Target, a DUF721 domain-containing protein from Burkholderiales: MGSPSPYAVPIDAALGSSEPLGRLAARLRESQARLDTVRPSLAPPLRELVRAGPLDDDGWALLVPHPAAAAKLRQQLPALVEALEAAGWPQRALRVRIVAGG

Starting nanobody: QVQLQESGGGLVQAGGSLRLSCAASGRTDAINIMAWFRQTPGKEREFVAAIVILTGATLYADSVKGRLTISRGNAKNTVSLQMNVLKPDDTAVYYCAAVTVLKIGSDEYWGQGTQVTVSS

Backbone model:
Amino acid sequence: MGSPSPYAVPIDAALGSSEPLGRLAARLRESQARLDTVRPSLAPPLRELVRAGPLDDDGWALLVPHPAAAAKLRQQLPALVEALEAAGWPQRALRVRIVAGG
Amino acid sequence: QVQLQESGGGLVQAGGSLRLSCAASGRTDAINIMAWFRQTPGKEREFVAAIVILTGATLYADSVKGRLTISRGNAKNTVSLQMNVLKPDDTAVYYCAAVTVLKIGSDEYWGQGTQVTVSS
Repeated sequence: MGSPSPYAVPIDAALGSSEPLGRLAARLRESQARLDTVRPSLAPPLRELVRAGPLDDDGWALLVPHPAAAAKLRQQLPALVEALEAAGWPQRALRVRIVAGG
Repeated sequence: QVQLQESGGGLVQAGGSLRLSCAASGRTDAINIMAWFRQTPGKEREFVAAIVILTGATLYADSVKGRLTISRGNAKNTVSLQMNVLKPDDTAVYYCAAVTVLKIGSDEYWGQGTQVTVSS
């Protein structure tokens, strides 16, 4: 009858034969969906720089390529929390990480 | 469109080591996860190891933990599988996979596989 809820992203059937890999893919899909939700709230220069990072029960990481972007993103975190709450995403602590290789 | 090319397979004695490599080409900036699977005749393809490309975070099957190590390679868009203390049970065709995560699913890309044979 029904589709999975909007808060539960289906694991891809081809990768679903490995439960741990399926869970990893689902967490990354949710991370990307959360980023897509907040991208309009980001200052325009950040929209292309911020990438979705690890998501777990303790937090959600947003990845940036250098310290200047990290500083700017940290200033916007309260607005991002509000956007996530307004869209109905479960609360996760937001973290900013600098990732040199991408 | 992602294409994957494995290398490094071969014959090795039990207790030995082997390093597999997988190079991705095409639309590689969309790849989120690269992984290794293996398959023996008559059995289903078995997950071995995965790595999240952006962060380097890794995931291993319990059966290989501590012996096999996945890492991002020296060359861009390359991952490696270092295989130590090999056992005859590790004999299989090893496949590289790449996963691009989408809003409502994911795309998977597979290499042709490389044979690893561990003799006793």

The site centers on a helical stretch of the target bearing P20, L21, L24, A25, L28 and R29. The nanobody's CDR1 and framework lie against it, CDR2 reaches on to the strand residues R51, P54 and L63, and CDR3 meets both the helix and the segment around A14 and L15. Numbering is sequential along each chain and follows no antibody scheme.

All structures and binding outcomes here are computer predictions, with no assay behind them. Each round mutates the template, the best design so far, and is compared with it. Mutations always name nanobody residues.

Q: G105 in CDR3 makes a backbone hydrogen bond to the target's R29. What does G105E do?

A: It is predicted to be neutral, so the template stays. E105 only grazes R29, and the hydrogen bond is gone. An acid placed near an arginine does not necessarily form a salt bridge.

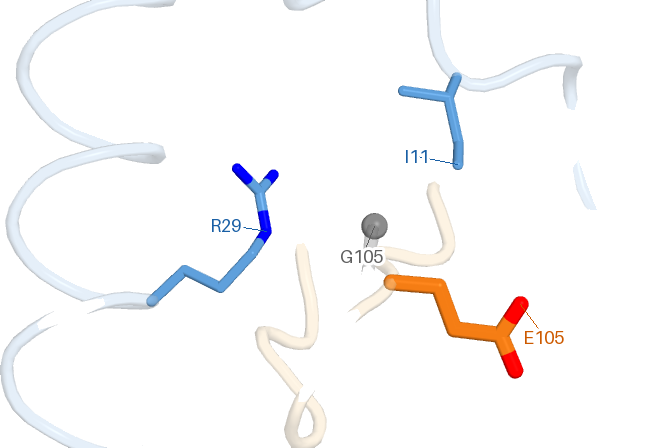
G105E beside the target's I11 and R29, with the old binder overlaid on the new pose; in close-ups the old side chain is gray, the new one orange and target residues blue. Here and below, any dashes link polar atoms that lie close in one sampled model; the text counts only contacts that most of the models share.

Q: T55 in CDR2 rests on the target's P54. How does T55V fare?

A: Predicted binding is stronger, and T55V enters the template. Valine keeps P54 and adds the target's L63 and R97. It is about the size of threonine, with a methyl replacing the hydroxyl, which probably suits this largely nonpolar patch.

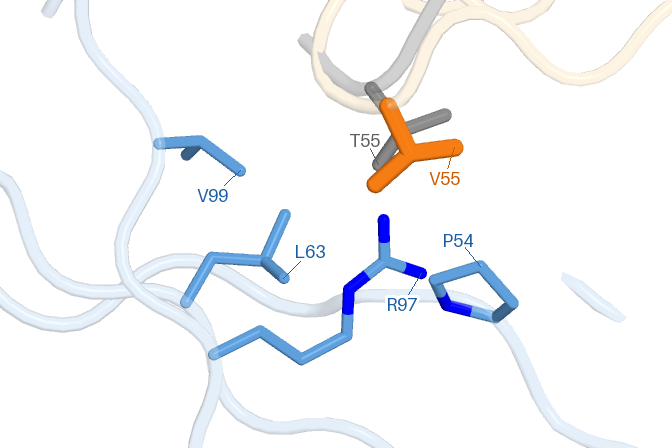
T55V with the target's P54, L63, R97 and V99.

Q: K103 in CDR3 brushes the target's R29 and D36. What follows from K103R?

A: The ranking holds about level, and lysine stays. Arginine has only a glancing contact with R29. Swapping positive side chains at the edge of the interface seems to matter little.

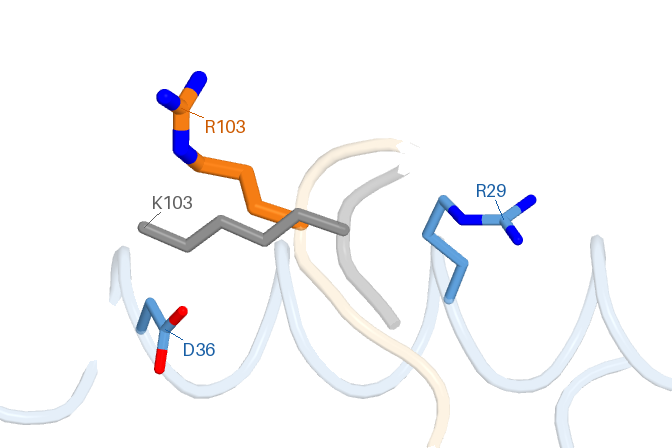
K103R with the target's R29 and D36.

Q: E108 in CDR3 touches the target's A14 and hydrogen-bonds to the backbone of A14 and L15. What about E108V?

A: There is no clear predicted change, and the template stands. Valine gives up the hydrogen bonds and packs against A14 and L15. The nanobody's D107 gains the target's A8, while its W110 loses A14. These gains and losses may cancel.

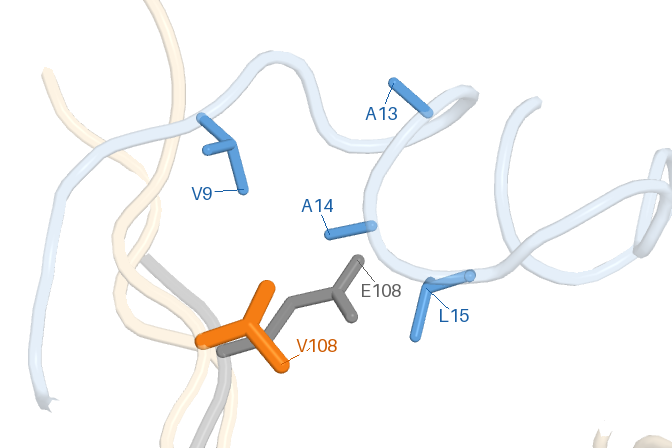
E108V with the target's V9, A13, A14 and L15.

Q: L54 in CDR2 lies against the target's R51 and L63. What is the effect of L54D?

A: A large predicted loss, so leucine stays. Aspartate forms a salt bridge with R51, but the L63 contact disappears and the pose shifts. The charge pair apparently cannot replace nonpolar packing here.

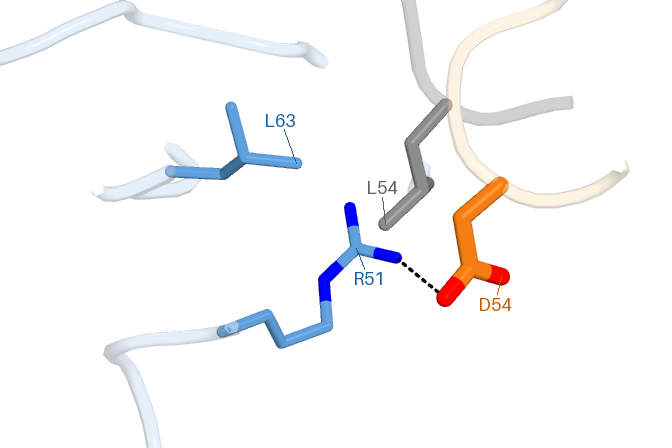
L54D with the target's R51 and L63.

Q: E108 still hydrogen-bonds to the backbone of the target's A14 and L15. How does E108L compare?

A: It outperforms the template in silico and is carried forward. Leucine packs against the target's V9, I11 and L15, and its backbone hydrogen-bonds to that of V9. The nanobody's A35, F37 and F47 gain the target's L21, L15 and P20 respectively, though some contacts lapse, including the hydrogen bond from the nanobody's L102 to R29. Leucine reaches farther than valine, which may let it draw this hydrophobic cluster together.

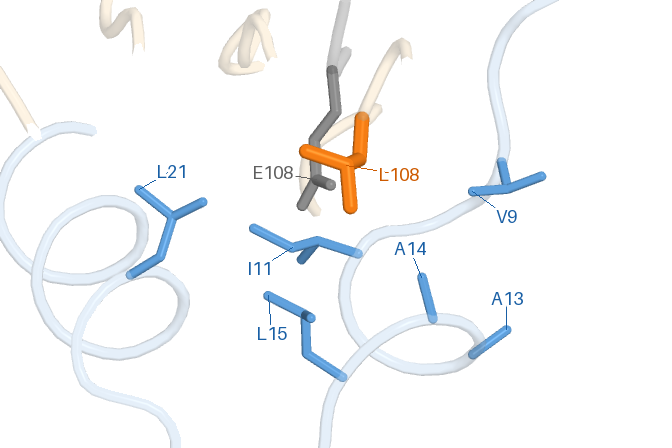
E108L with the target's V9, I11, A14, L15 and L21.

Q: L108 now sits among the target's V9, I11 and L15. What happens with L108N?

A: It ranks far lower and is dropped. Asparagine retains only I11, the backbone bond to V9 is lost, and the pose shifts. Although close to leucine in size, a polar amide is probably a poor partner for these hydrocarbon side chains.

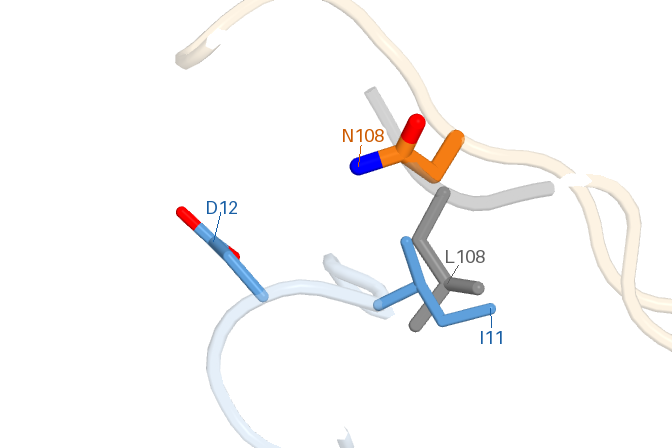
L108N with the target's I11 and D12, the old binder overlaid on the new pose.

Q: V101 in CDR3 packs against the target's L28 and R29. What does V101G bring?

A: Predicted binding is much weaker, so valine remains. Glycine makes no lasting contact, although the neighboring L102 picks up the target's R29 and Q32. Removing the side chain likely leaves a gap over the helix and may loosen the loop.

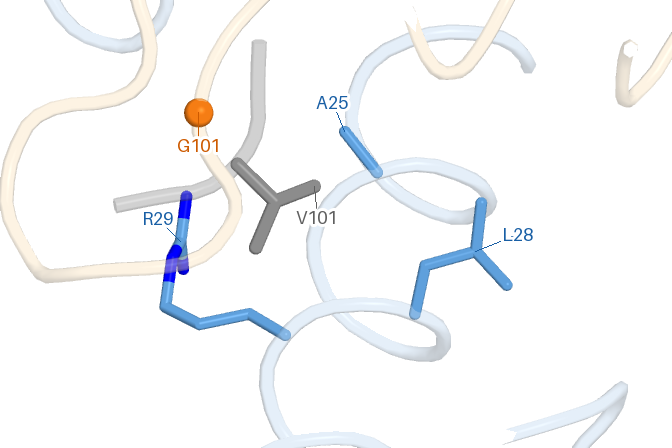
V101G with the target's A25, L28 and R29.

Q: V52 in CDR2 contacts the target's L24 and L28. Where does V52T rank?

A: About level with the template, which is unchanged. Threonine keeps L24 and loses L28. Its similar branched shape may be enough to fill the space.

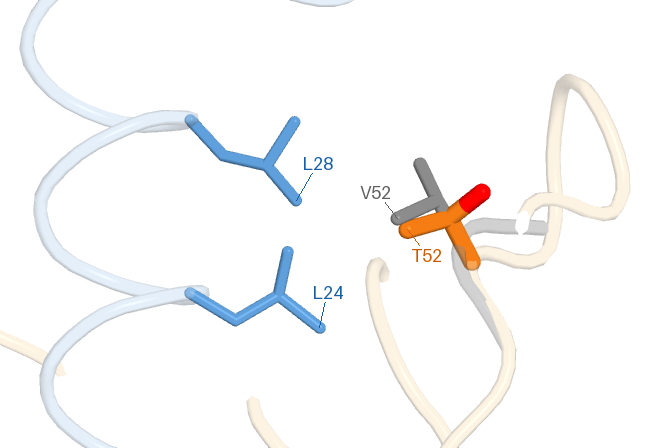
V52T with the target's L24 and L28.

Q: L108 touches the target's V9, I11 and L15 and bonds to the V9 backbone. How does L108Y fare?

A: It underperforms by a wide margin in silico, and leucine is kept. Tyrosine still touches I11 and L15 but loses V9, and the pose shifts, separating the nanobody's A35 and F47 from the target's L21 and P20. The ring is probably too bulky for the space leucine fills.

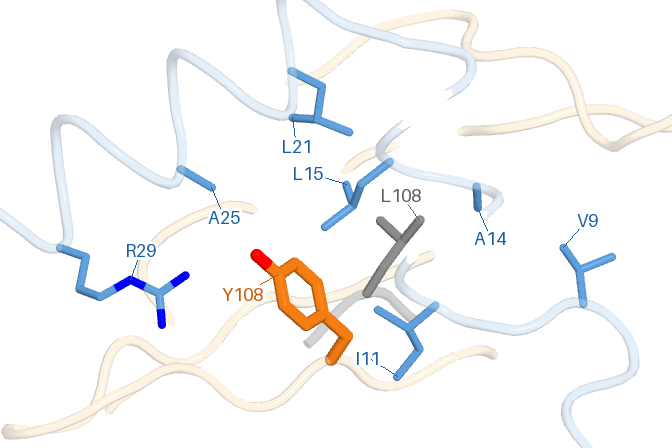
L108Y with the target's V9, I11, A14, L15 and L21.

Q: L54 still packs against the target's R51 and L63. What comes of L54H?

A: It is predicted to be deleterious and is not adopted. Histidine finds no stable contact, and the adjacent V55 loses the target's P54. Together with the aspartate result, this suggests a preference for a nonpolar side chain.

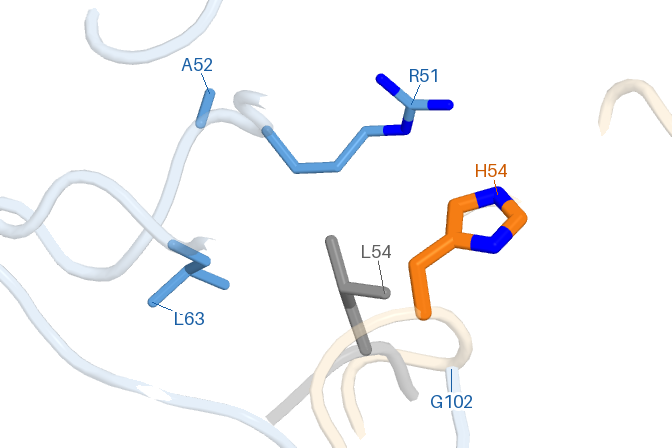
L54H with the target's R51, A52 and L63.

Q: Y109 in CDR3 lies on the target's Y7 and A8. What does Y109P do?

A: It causes a large predicted loss, so tyrosine stays. Proline holds no consistent contact, the pose shifts, and the nanobody's A35, F37 and F47 lose the contacts that arrived with L108. Both the missing aromatic ring and proline's constraint on the backbone could contribute, and this round cannot separate them.

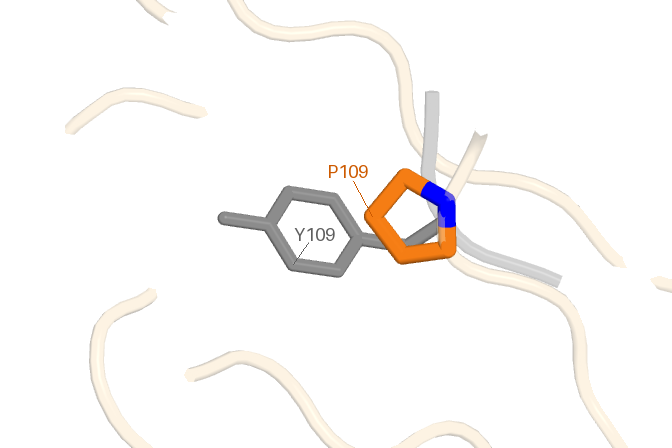
Y109P, with the old binder overlaid on the new pose and no target residue near enough to draw.

Q: I33 in CDR1 spans the target's L21, L24, A25 and L28. What is the result of I33V?

A: It is predicted to be neutral, and isoleucine remains. The shorter valine keeps only L21 and L24. The contacts do not explain why losing A25 and L28 costs so little.

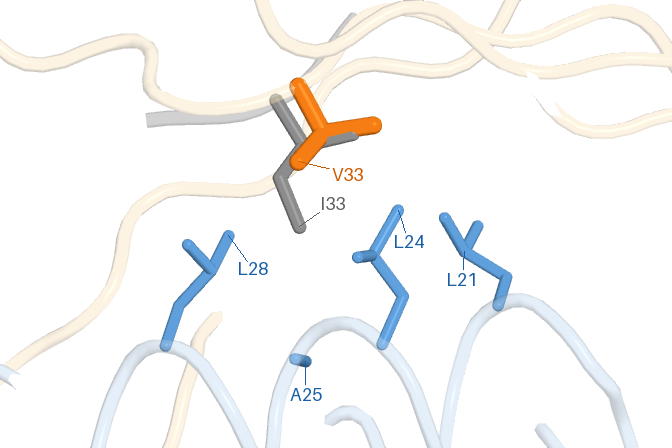
I33V with the target's L21, L24, A25 and L28.

Q: V101 still rests on the target's L28 and R29. How does V101Y compare?

A: It ranks far lower, leaving the template as it is. Tyrosine loses both partners and touches the target's Q32 instead. With glycine apparently too small and tyrosine too large, the spot seems to need a compact side chain.

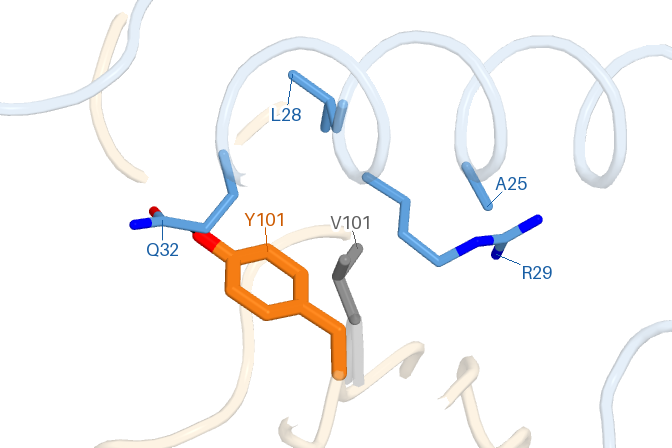
V101Y with the target's A25, L28, R29 and Q32.

Q: L59 in CDR2 touches the target's P20. What about L59I?

A: Predicted binding is essentially unchanged, so leucine stays. Isoleucine keeps P20 and adds the target's L24. The two isomers seem to serve equally well, despite the added contact.

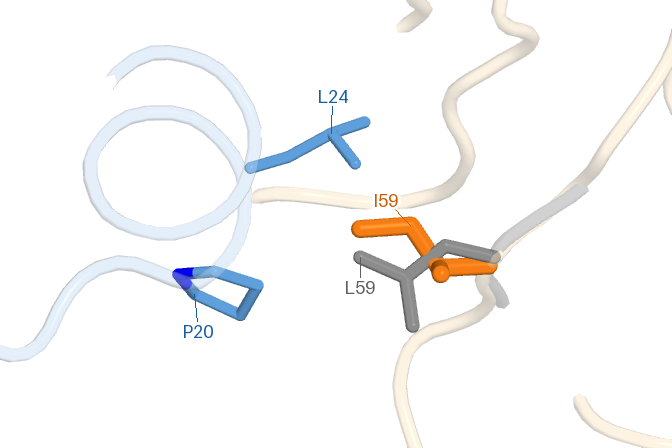
L59I with the target's P20 and L24.

Q: N32 in CDR1 leans on the target's L28. What follows from N32F?

A: It underperforms in silico and is set aside. Phenylalanine keeps L28 and adds the target's Q32, but the pose shifts. The nanobody's A35 and V99 lose the target's L21, and its F47 loses P20. Making room for the ring may disturb packing elsewhere on the helix.

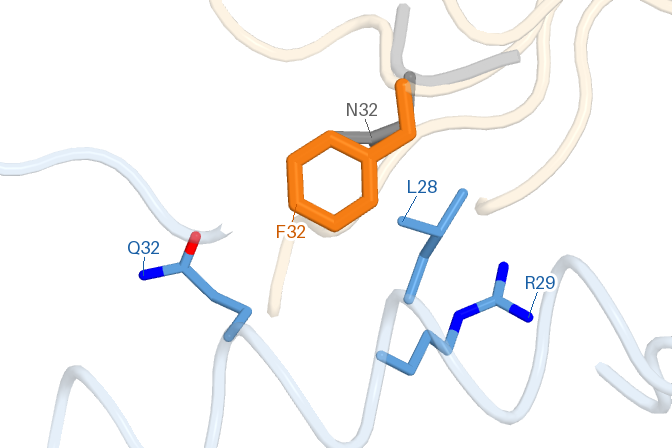
N32F with the target's L28, R29 and Q32.

Q: V55 in CDR2 packs against the target's P54 and L63. What is the effect of V55F?

A: A predicted gain, and V55F joins the template. Phenylalanine keeps both partners and adds the target's G53 and L28. The ring appears to bridge strand and helix, extending the nonpolar packing that valine began.

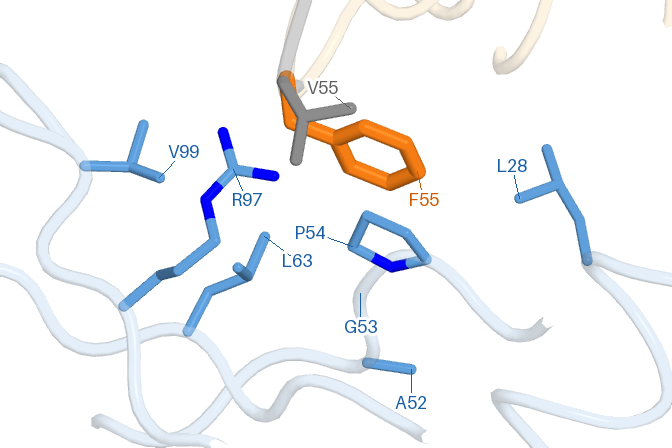
V55F with the target's L28, G53, P54, L63 and R97.

The best design overall carries T55F+E108L, with position 55 reached by way of valine. It ranks far higher than the starting nanobody, and its interface is predicted with confidence.

Final sequence: QVQLQESGGGLVQAGGSLRLSCAASGRTDAINIMAWFRQTPGKEREFVAAIVILFGATLYADSVKGRLTISRGNAKNTVSLQMNVLKPDDTAVYYCAAVTVLKIGSDLYWGQGTQVTVSS

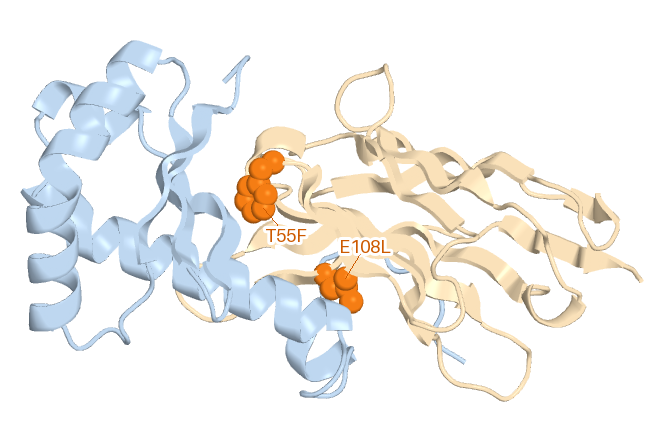
The whole final complex, with the target in pale blue, the nanobody in pale orange and side chains that differ from the start as orange spheres.

Against this target, the predictions favor well-fitted hydrophobic packing in three places. On the strands, they favor an aromatic ring at nanobody position 55, covering the target's G53, P54 and L63 and reaching L28, with leucine beside it at 54. On the helix, they favor a compact valine at 101 against the target's L28 and R29. The nanobody's I33, A35, F37, F47, V52 and L59 cover the rest of that face, and conservative swaps at 33, 52 and 59 are tolerated. Near the target's N-terminus, they favor leucine at 108, packed against the target's I11 and L15 and backbone-bonded to V9, with tyrosine at 109 over the target's Y7 and A8.

The predictions argue against polar or charged replacements for the nanobody's L54 and L108, large rings at 32, 101 or 108, glycine at 101 and proline at 109. The charge and side-chain changes tried at 103 and 105 bring no predicted benefit.